User: Which surface of the target does this nanobody cover? The target is the replicative helicase inhibitor G39P N-terminal domain-containing protein.

Target sequence: MITRSDALDIMTAVIAAHPRTAPRWHDDPDAARATADIWAKMFNRHNLAAPDILEAVIVRAADTPQTAPEPGELVAAARQIRQDRASREQGDRDQRALHEAKIDRKIANFAGNFGMEIDGPIR

Starting nanobody: QLQLVESGGGLVQAGGSLRLSCTASGSSNSMGWFRQGPGKEREFVAYIDWVVGSTEYADSVKGRFTISRDNAKNTLYLQMNSLKSEDTAVYYCAAGKFFIPEEFNVWGKGTRVTVSS

Here is the predicted structure of the unmutated complex.
Amino acid sequence: MITRSDALDIMTAVIAAHPRTAPRWHDDPDAARATADIWAKMFNRHNLAAPDILEAVIVRAADTPQTAPEPGELVAAARQIRQDRASREQGDRDQRALHEAKIDRKIANFAGNFGMEIDGPIR
Amino acid sequence: QLQLVESGGGLVQAGGSLRLSCTASGSSNSMGWFRQGPGKEREFVAYIDWVVGSTEYADSVKGRFTISRDNAKNTLYLQMNSLKSEDTAVYYCAAGKFFIPEEFNVWGKGTRVTVSS
């Protein structure tokens, strides 16, 4: 759950990454408060976590340094970052399962050649 | 987590000067000084933002107090000049976000300043 406080951290990151083009929220605390409340709702609509949104600020700034991002761009980038992480973690699990299956097959072949009985899976 | 420790309070005569220090155990984008006088509610004194370097002061201290930071020491200062008896208070260091009063959610224990006539 993104709080107003988390959204203010994200806005600070935007200022740090885009010092010439970011809105001047420091000059207008009412606007900063209202913006943070709206940004928090936008991020929470997609159930985003703050670390992914902060990474989105970095990625967007590296790719498009000329202008500060609109919050919808951060939503889209953060959703992609989350999806990419999920895909990598599934691939890692698939690779470990394949490796473990290869080891299990080798042990079964060895046990069959010598008539040995194998208890339990190899971890 | 972020911890704030104030020091530098004491007894000083009216018209004198005092410098308060606040050492932070971590980073914050915005820090400030608040004070609470006897029988009064806590009030804003001064604020500084690390990212853009903005400062803001309460009207009652403008021209007399200066807020600053030593980045290498992670220490916030409040230089208080031309002190008045009305400045007698416990001074608190606080960390927050932008100049949004309700977002100052990390506080030190305070340091007492007494200005005698």

Reply: It covers a mostly helical patch, where the target's L8, M11, I15, W25 and H26 offer packing surface and its R4, D9 and R33 offer charges. Numbering is sequential along each chain, without an antibody scheme. All structures and outcomes here are computed, not measured. Each binder mutant is compared with the parent sequence, meaning the best design so far.

User: Does K97→R raise, lower or preserve binding?

Reply: It is predicted to lower it. Binder K97 hydrogen-bonds to target S5, rests against L8 and forms a salt bridge with D9. Arginine keeps the charge, but the mutant has no reliable placement, suggesting that shape also matters in this parent sequence.

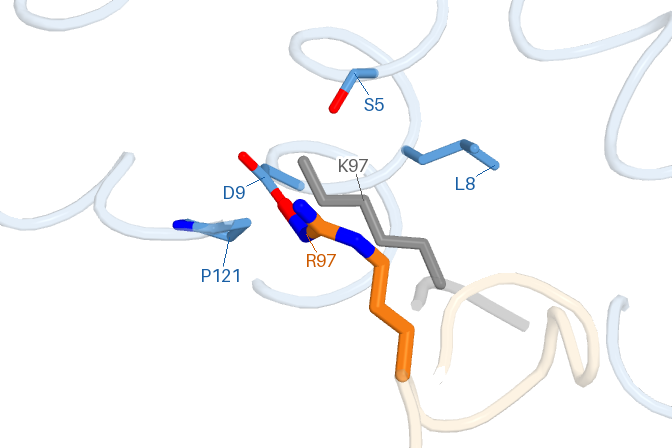
K97→R beside target S5, L8 and D9, with the old side chain gray, the new one orange and target residues blue. These views use one predicted model apiece and draw its polar contacts as dashes; a bond that most other predictions lack is treated as absent in the text.

User: How would a binder carrying V52→A and S54→K fare?

Reply: Likely better, and it becomes the parent sequence. Binder position 52 touches target H26 either way. Where serine only grazes H26, K54 lies against it and adds a salt bridge to target D27, a plausible source of the gain.

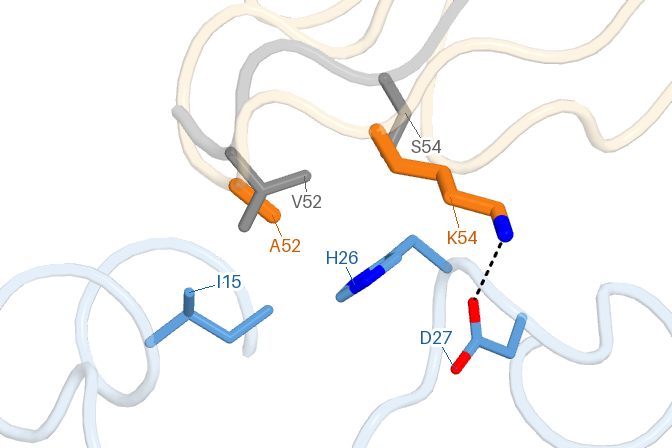
V52→A and S54→K near target I15, H26 and D27.

User: Tell me if I100→T compromises binding.

Reply: Yes, predicted binding falls sharply. Binder I100 nestles against target L8, A32 and R33. The mutant cannot be placed confidently, perhaps because threonine is too small and polar for that spot.

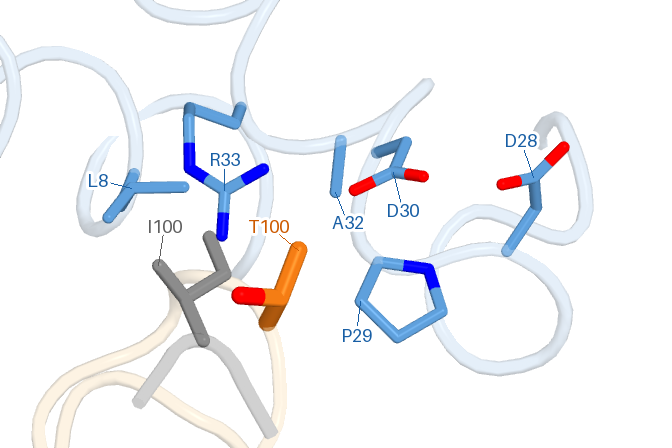
I100→T with target L8, A32 and R33.

User: Does the version with K54→S, K97→R and I100→L have improved binding?

Reply: No, modelled binding declines steeply, with no dependable pose. The mutant removes the lysine that pairs with target D27 and alters two side chains touching target L8, so no single substitution can be blamed.

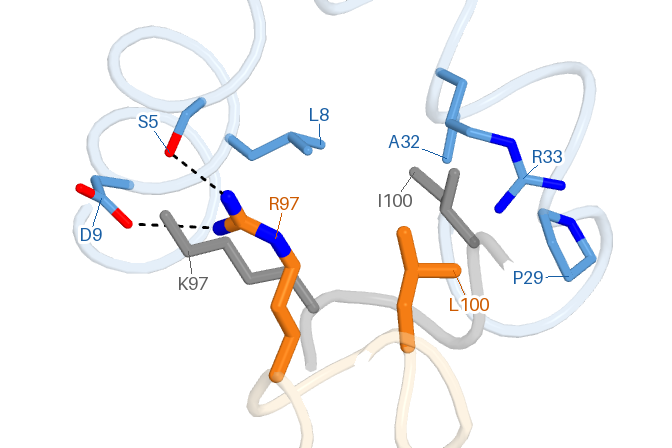
K97→R and I100→L among target L8, D9, A32 and R33.

User: Would F99→E strengthen the binder's grip?

Reply: No, it greatly weakens the predicted grip and leaves the pose uncertain. Binder F99 covers target P29, whose nonpolar ring is probably a poor partner for a charged carboxylate.

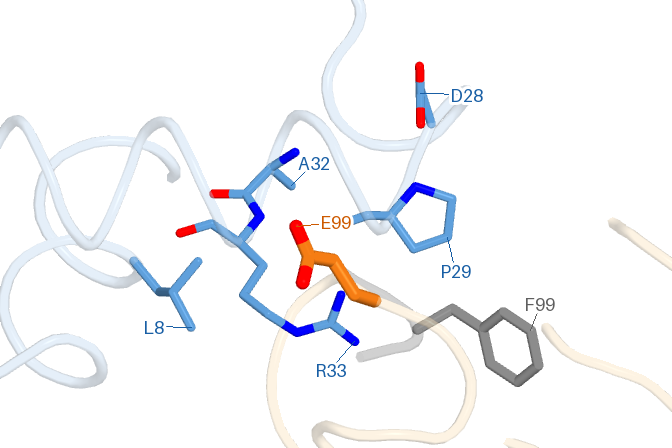
F99→E near target D28, P29 and A32.

User: Does binding get worse or better with V51→F, A52→Y and F98→L?

Reply: Much worse, most likely, and no clear pose emerges. Binder V51 touches target T12 and I15, while binder A52 meets H26. Binder F98 sits among target L8, M11, T12, I15, W25, H26 and A32. The added rings may crowd the interface, or leucine may underfill the phenylalanine's space.

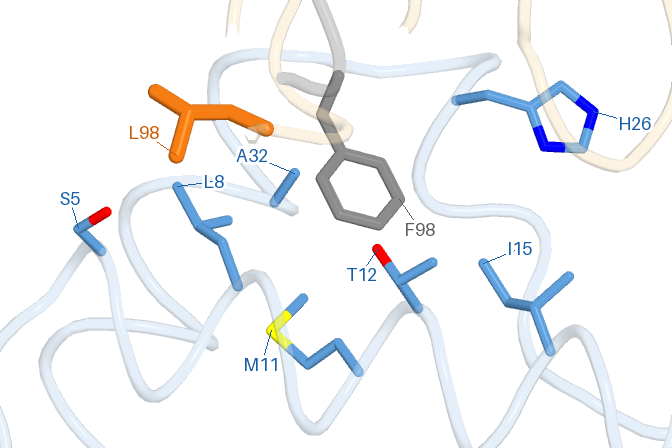
F98→L among target L8, M11, I15 and H26.

User: Does F98→K raise, lower or preserve binding?

Reply: It lowers predicted binding drastically, leaving no trustworthy placement. Lysine would bring a flexible, charged chain into the largely hydrophobic pocket around binder F98, where shedding its water is probably costly.

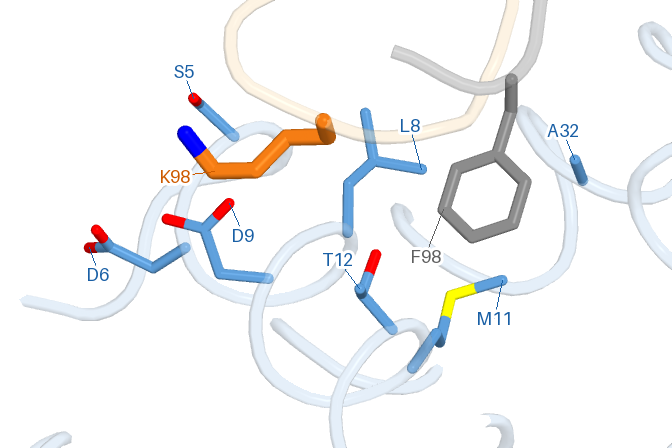
F98→K beside target L8, D9, M11 and T12.

User: How would K97→E, F98→V and I100→T fare together?

Reply: Likely far worse than the parent sequence, with the pose unresolved. Glutamate could repel target D9, the lysine's partner, while valine and threonine offer less nonpolar surface around target L8. Their effects cannot be separated here.

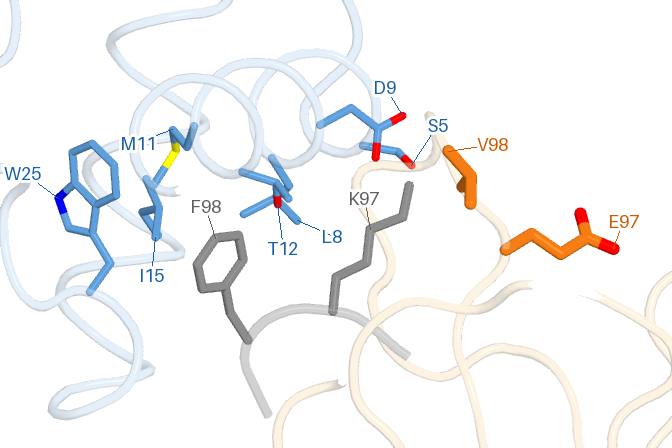
K97→E and F98→V with target S5, L8, D9 and W25.

User: Do F98→V and F99→M compromise binding?

Reply: Yes, severely, in the prediction, and the binder finds no convincing position. It gives up the rings that fill the pocket and cover target P29. Both replacements are hydrophobic, so that property alone seems insufficient.

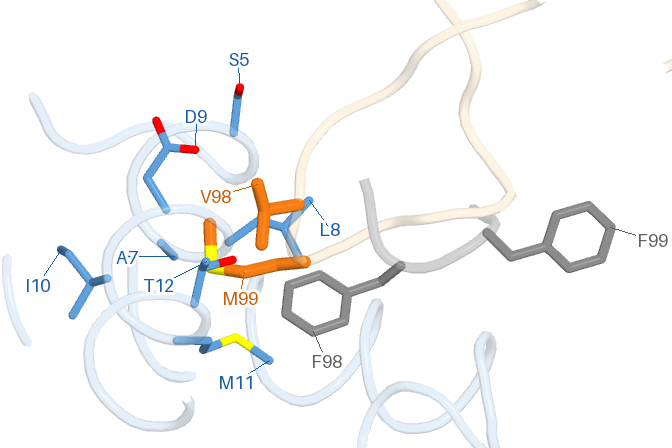
F98→V and F99→M near target L8, M11 and T12.

User: Does the A52→V version improve on the parent sequence?

Reply: Yes, predicted binding improves, and this becomes the parent sequence, with K54 retained. Both side chains contact target H26, but with valine, binder D49 regains its hydrogen bond to that histidine. The extra bulk may steady the ring. Since this mutant differs from the start only by S54→K, that substitution is favorable on its own.

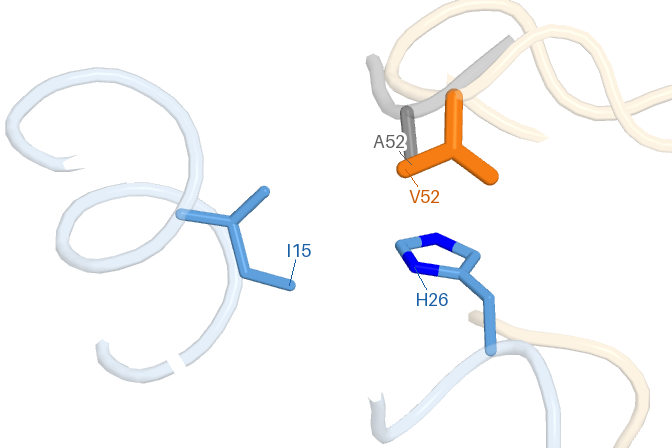
A52→V beside target I15 and H26.

User: Would V52→A, K97→R and P101→S strengthen the grip?

Reply: No, the expected grip is far weaker, without a reliable pose. The first two substitutions, at contacts with target H26 and D9, are each unfavorable in earlier comparisons. Binder P101 only brushes target R33, though losing its rigidity might loosen the loop.

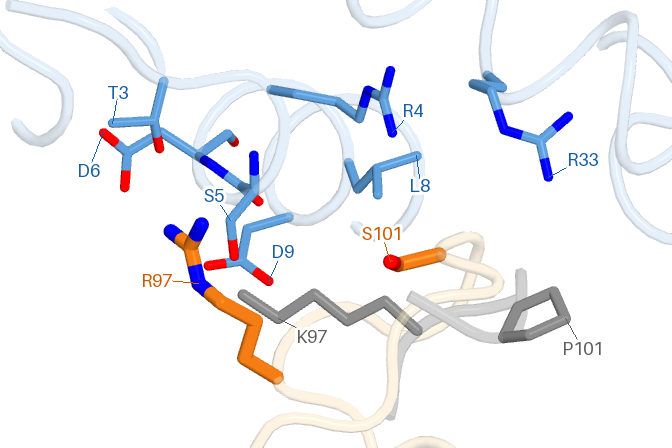
K97→R and P101→S near target S5, D9 and R33.

User: Is binding worse or better with Y47→L, K97→R and F99→P?

Reply: Better, most likely, and all three enter the parent sequence. Binder Y47 skims target H26, whereas L47 makes no lasting contact. R97 trades the lysine's contacts with target S5, L8 and D9 for packing against T12. P99 keeps target P29 and adds H26, which binder N29 and V51 now also touch. Binder K54 exchanges its salt bridge to target D27 for a hydrogen bond to that residue's backbone.

Proline may reshape the loop so that arginine is accommodated, but no mutant isolates the cause of the gain.

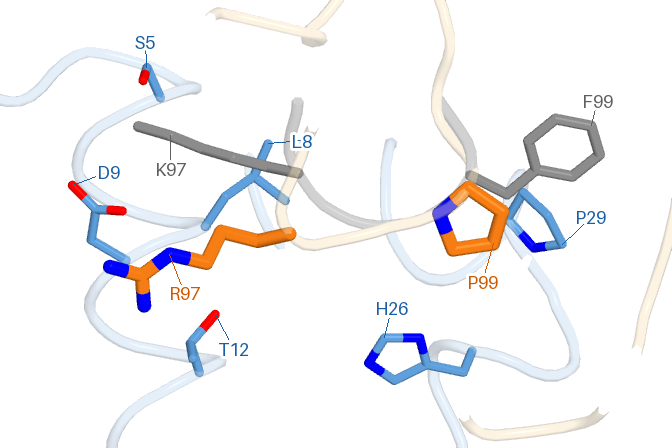
K97→R and F99→P with target D9, T12, H26 and P29.

User: Do F98→Y and I100→W raise, lower or preserve binding?

Reply: They lower it in the prediction, and the binder shifts. Y98 hydrogen-bonds to target D9 but loses M11, I15 and W25. W100 keeps the isoleucine's partners, reaches target P29 and H26, and hydrogen-bonds to the H26 backbone. Binder V51 and V52 gain contacts, while binder N29 and D49 let go of H26. The additions apparently fail to repay the losses.

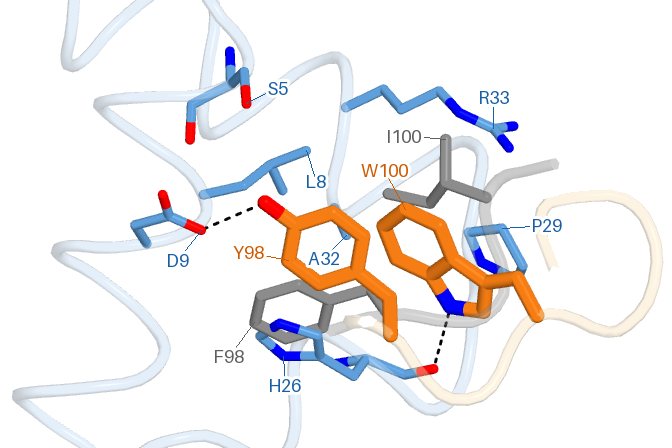
F98→Y and I100→W among target L8, D9, H26 and P29.

User: How would the binder fare with D49→P, F98→H and E102→F?

Reply: Likely far worse, with no credible placement. It loses the carboxylates that hydrogen-bond to target H26 and pair with target R4 and R33, and its pocket ring becomes more polar. Any of these could contribute.

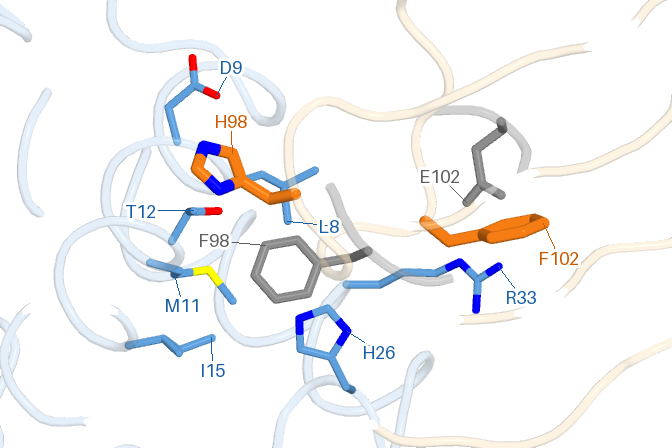
F98→H and E102→F near target L8, M11, H26 and R33.

User: Tell me if K54→L with I100→W compromises binding.

Reply: Yes, computed binding suffers badly, and the pose is in doubt. Leucine cannot supply the lysine's hydrogen bond to the backbone of target D27, and tryptophan may be too bulky to replace isoleucine without moving the binder.

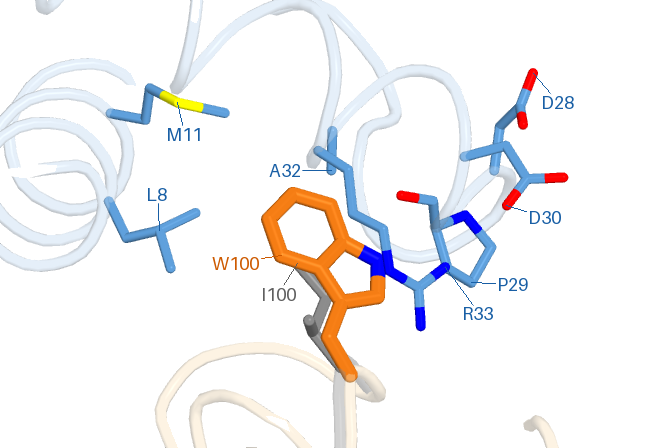
I100→W beside target L8, P29, A32 and R33.

User: Does binding improve with D49→L and P99→F?

Reply: No, it is predicted to decline greatly, with no settled pose. Binder D49 and P99 both touch target H26, and leucine cannot make the aspartate's hydrogen bond. Phenylalanine serves at 99 in earlier parent sequences, so any harm from it presumably depends on context.

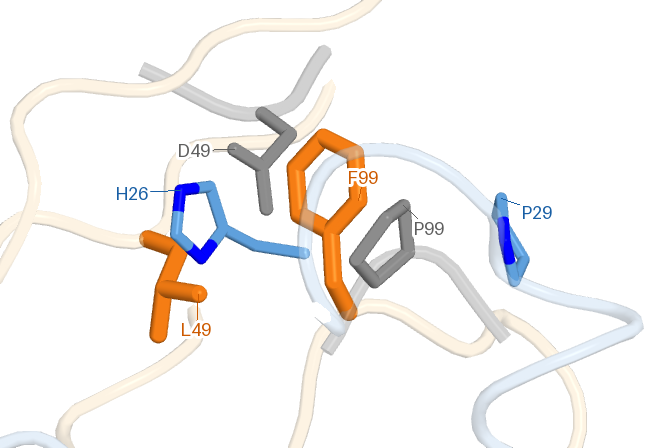
D49→L and P99→F with target H26 and P29.

User: Would F98→M strengthen the grip?

Reply: No, the modelled grip weakens greatly. Methionine still reaches target M11, W25 and H26 but loses L8 and I15. Binder K54 loses its hydrogen bond, and target P29 meets binder I100 instead of P99. A slender chain seems unable to span the pocket as the phenyl ring does.

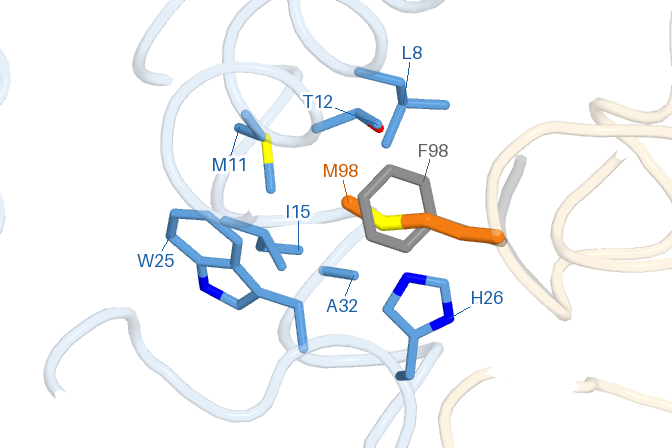
F98→M among target L8, M11, I15, W25 and H26.

User: Does binding get worse or better with D49→Y, F98→I and E103→Y?

Reply: Much worse, most likely, and the binder cannot be confidently located. The substitutions remove the aspartate that bonds to target H26, the pocket's phenyl ring and a salt bridge to target R4. The share of each is unknown.

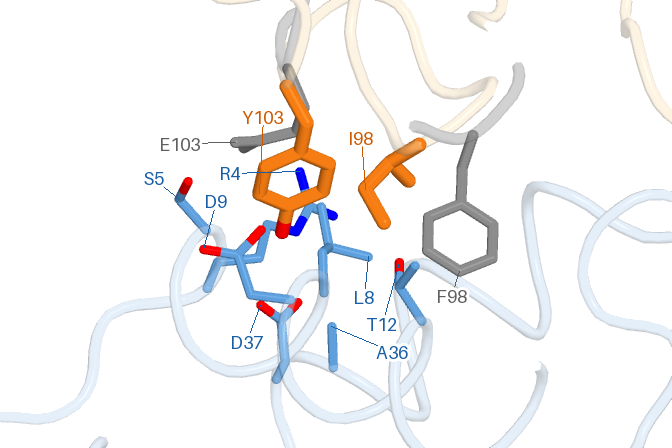
F98→I and E103→Y near target R4, L8 and T12.

User: Which design ranks highest?

Reply: The one carrying Y47→L, S54→K, K97→R and F99→P. Its predicted binding is far better than the start's, with moderate confidence in the interface.

Its sequence: QLQLVESGGGLVQAGGSLRLSCTASGSSNSMGWFRQGPGKEREFVALIDWVVGKTEYADSVKGRFTISRDNAKNTLYLQMNSLKSEDTAVYYCAAGRFPIPEEFNVWGKGTRVTVSS

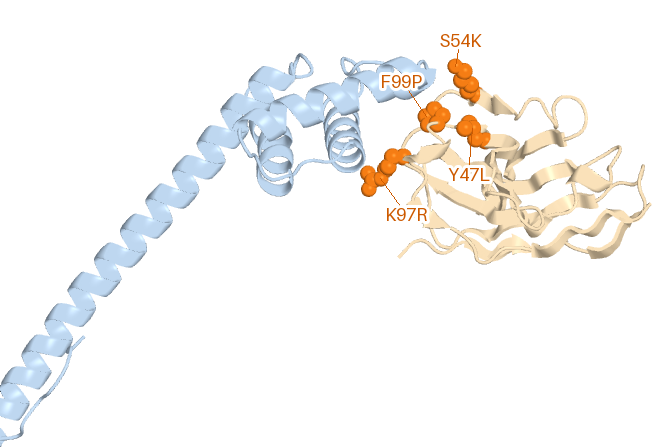
The whole final complex, with the target pale blue, the binder pale orange and side chains that differ from the start as orange spheres.

User: What does this target want from a binder?

Reply: The predictions favor phenylalanine at binder position 98, spanning target L8, M11, I15, W25 and H26, and isoleucine at 100 against target L8, A32 and R33. They favor surrounding target H26 with the binder's hydrogen-bonding D49 and compact, nonpolar V51, V52 and P99, while binder K54 reaches target D27. The binder's L47, R97 and P99 are supported only as a set. Its acidic E102 and E103 complement the target's arginines, though neither is varied alone.

The predictions disfavor replacing binder F98, even with another hydrophobic residue, putting glutamate at 99 or threonine at 100, and trading pocket packing for hydrogen bonds elsewhere.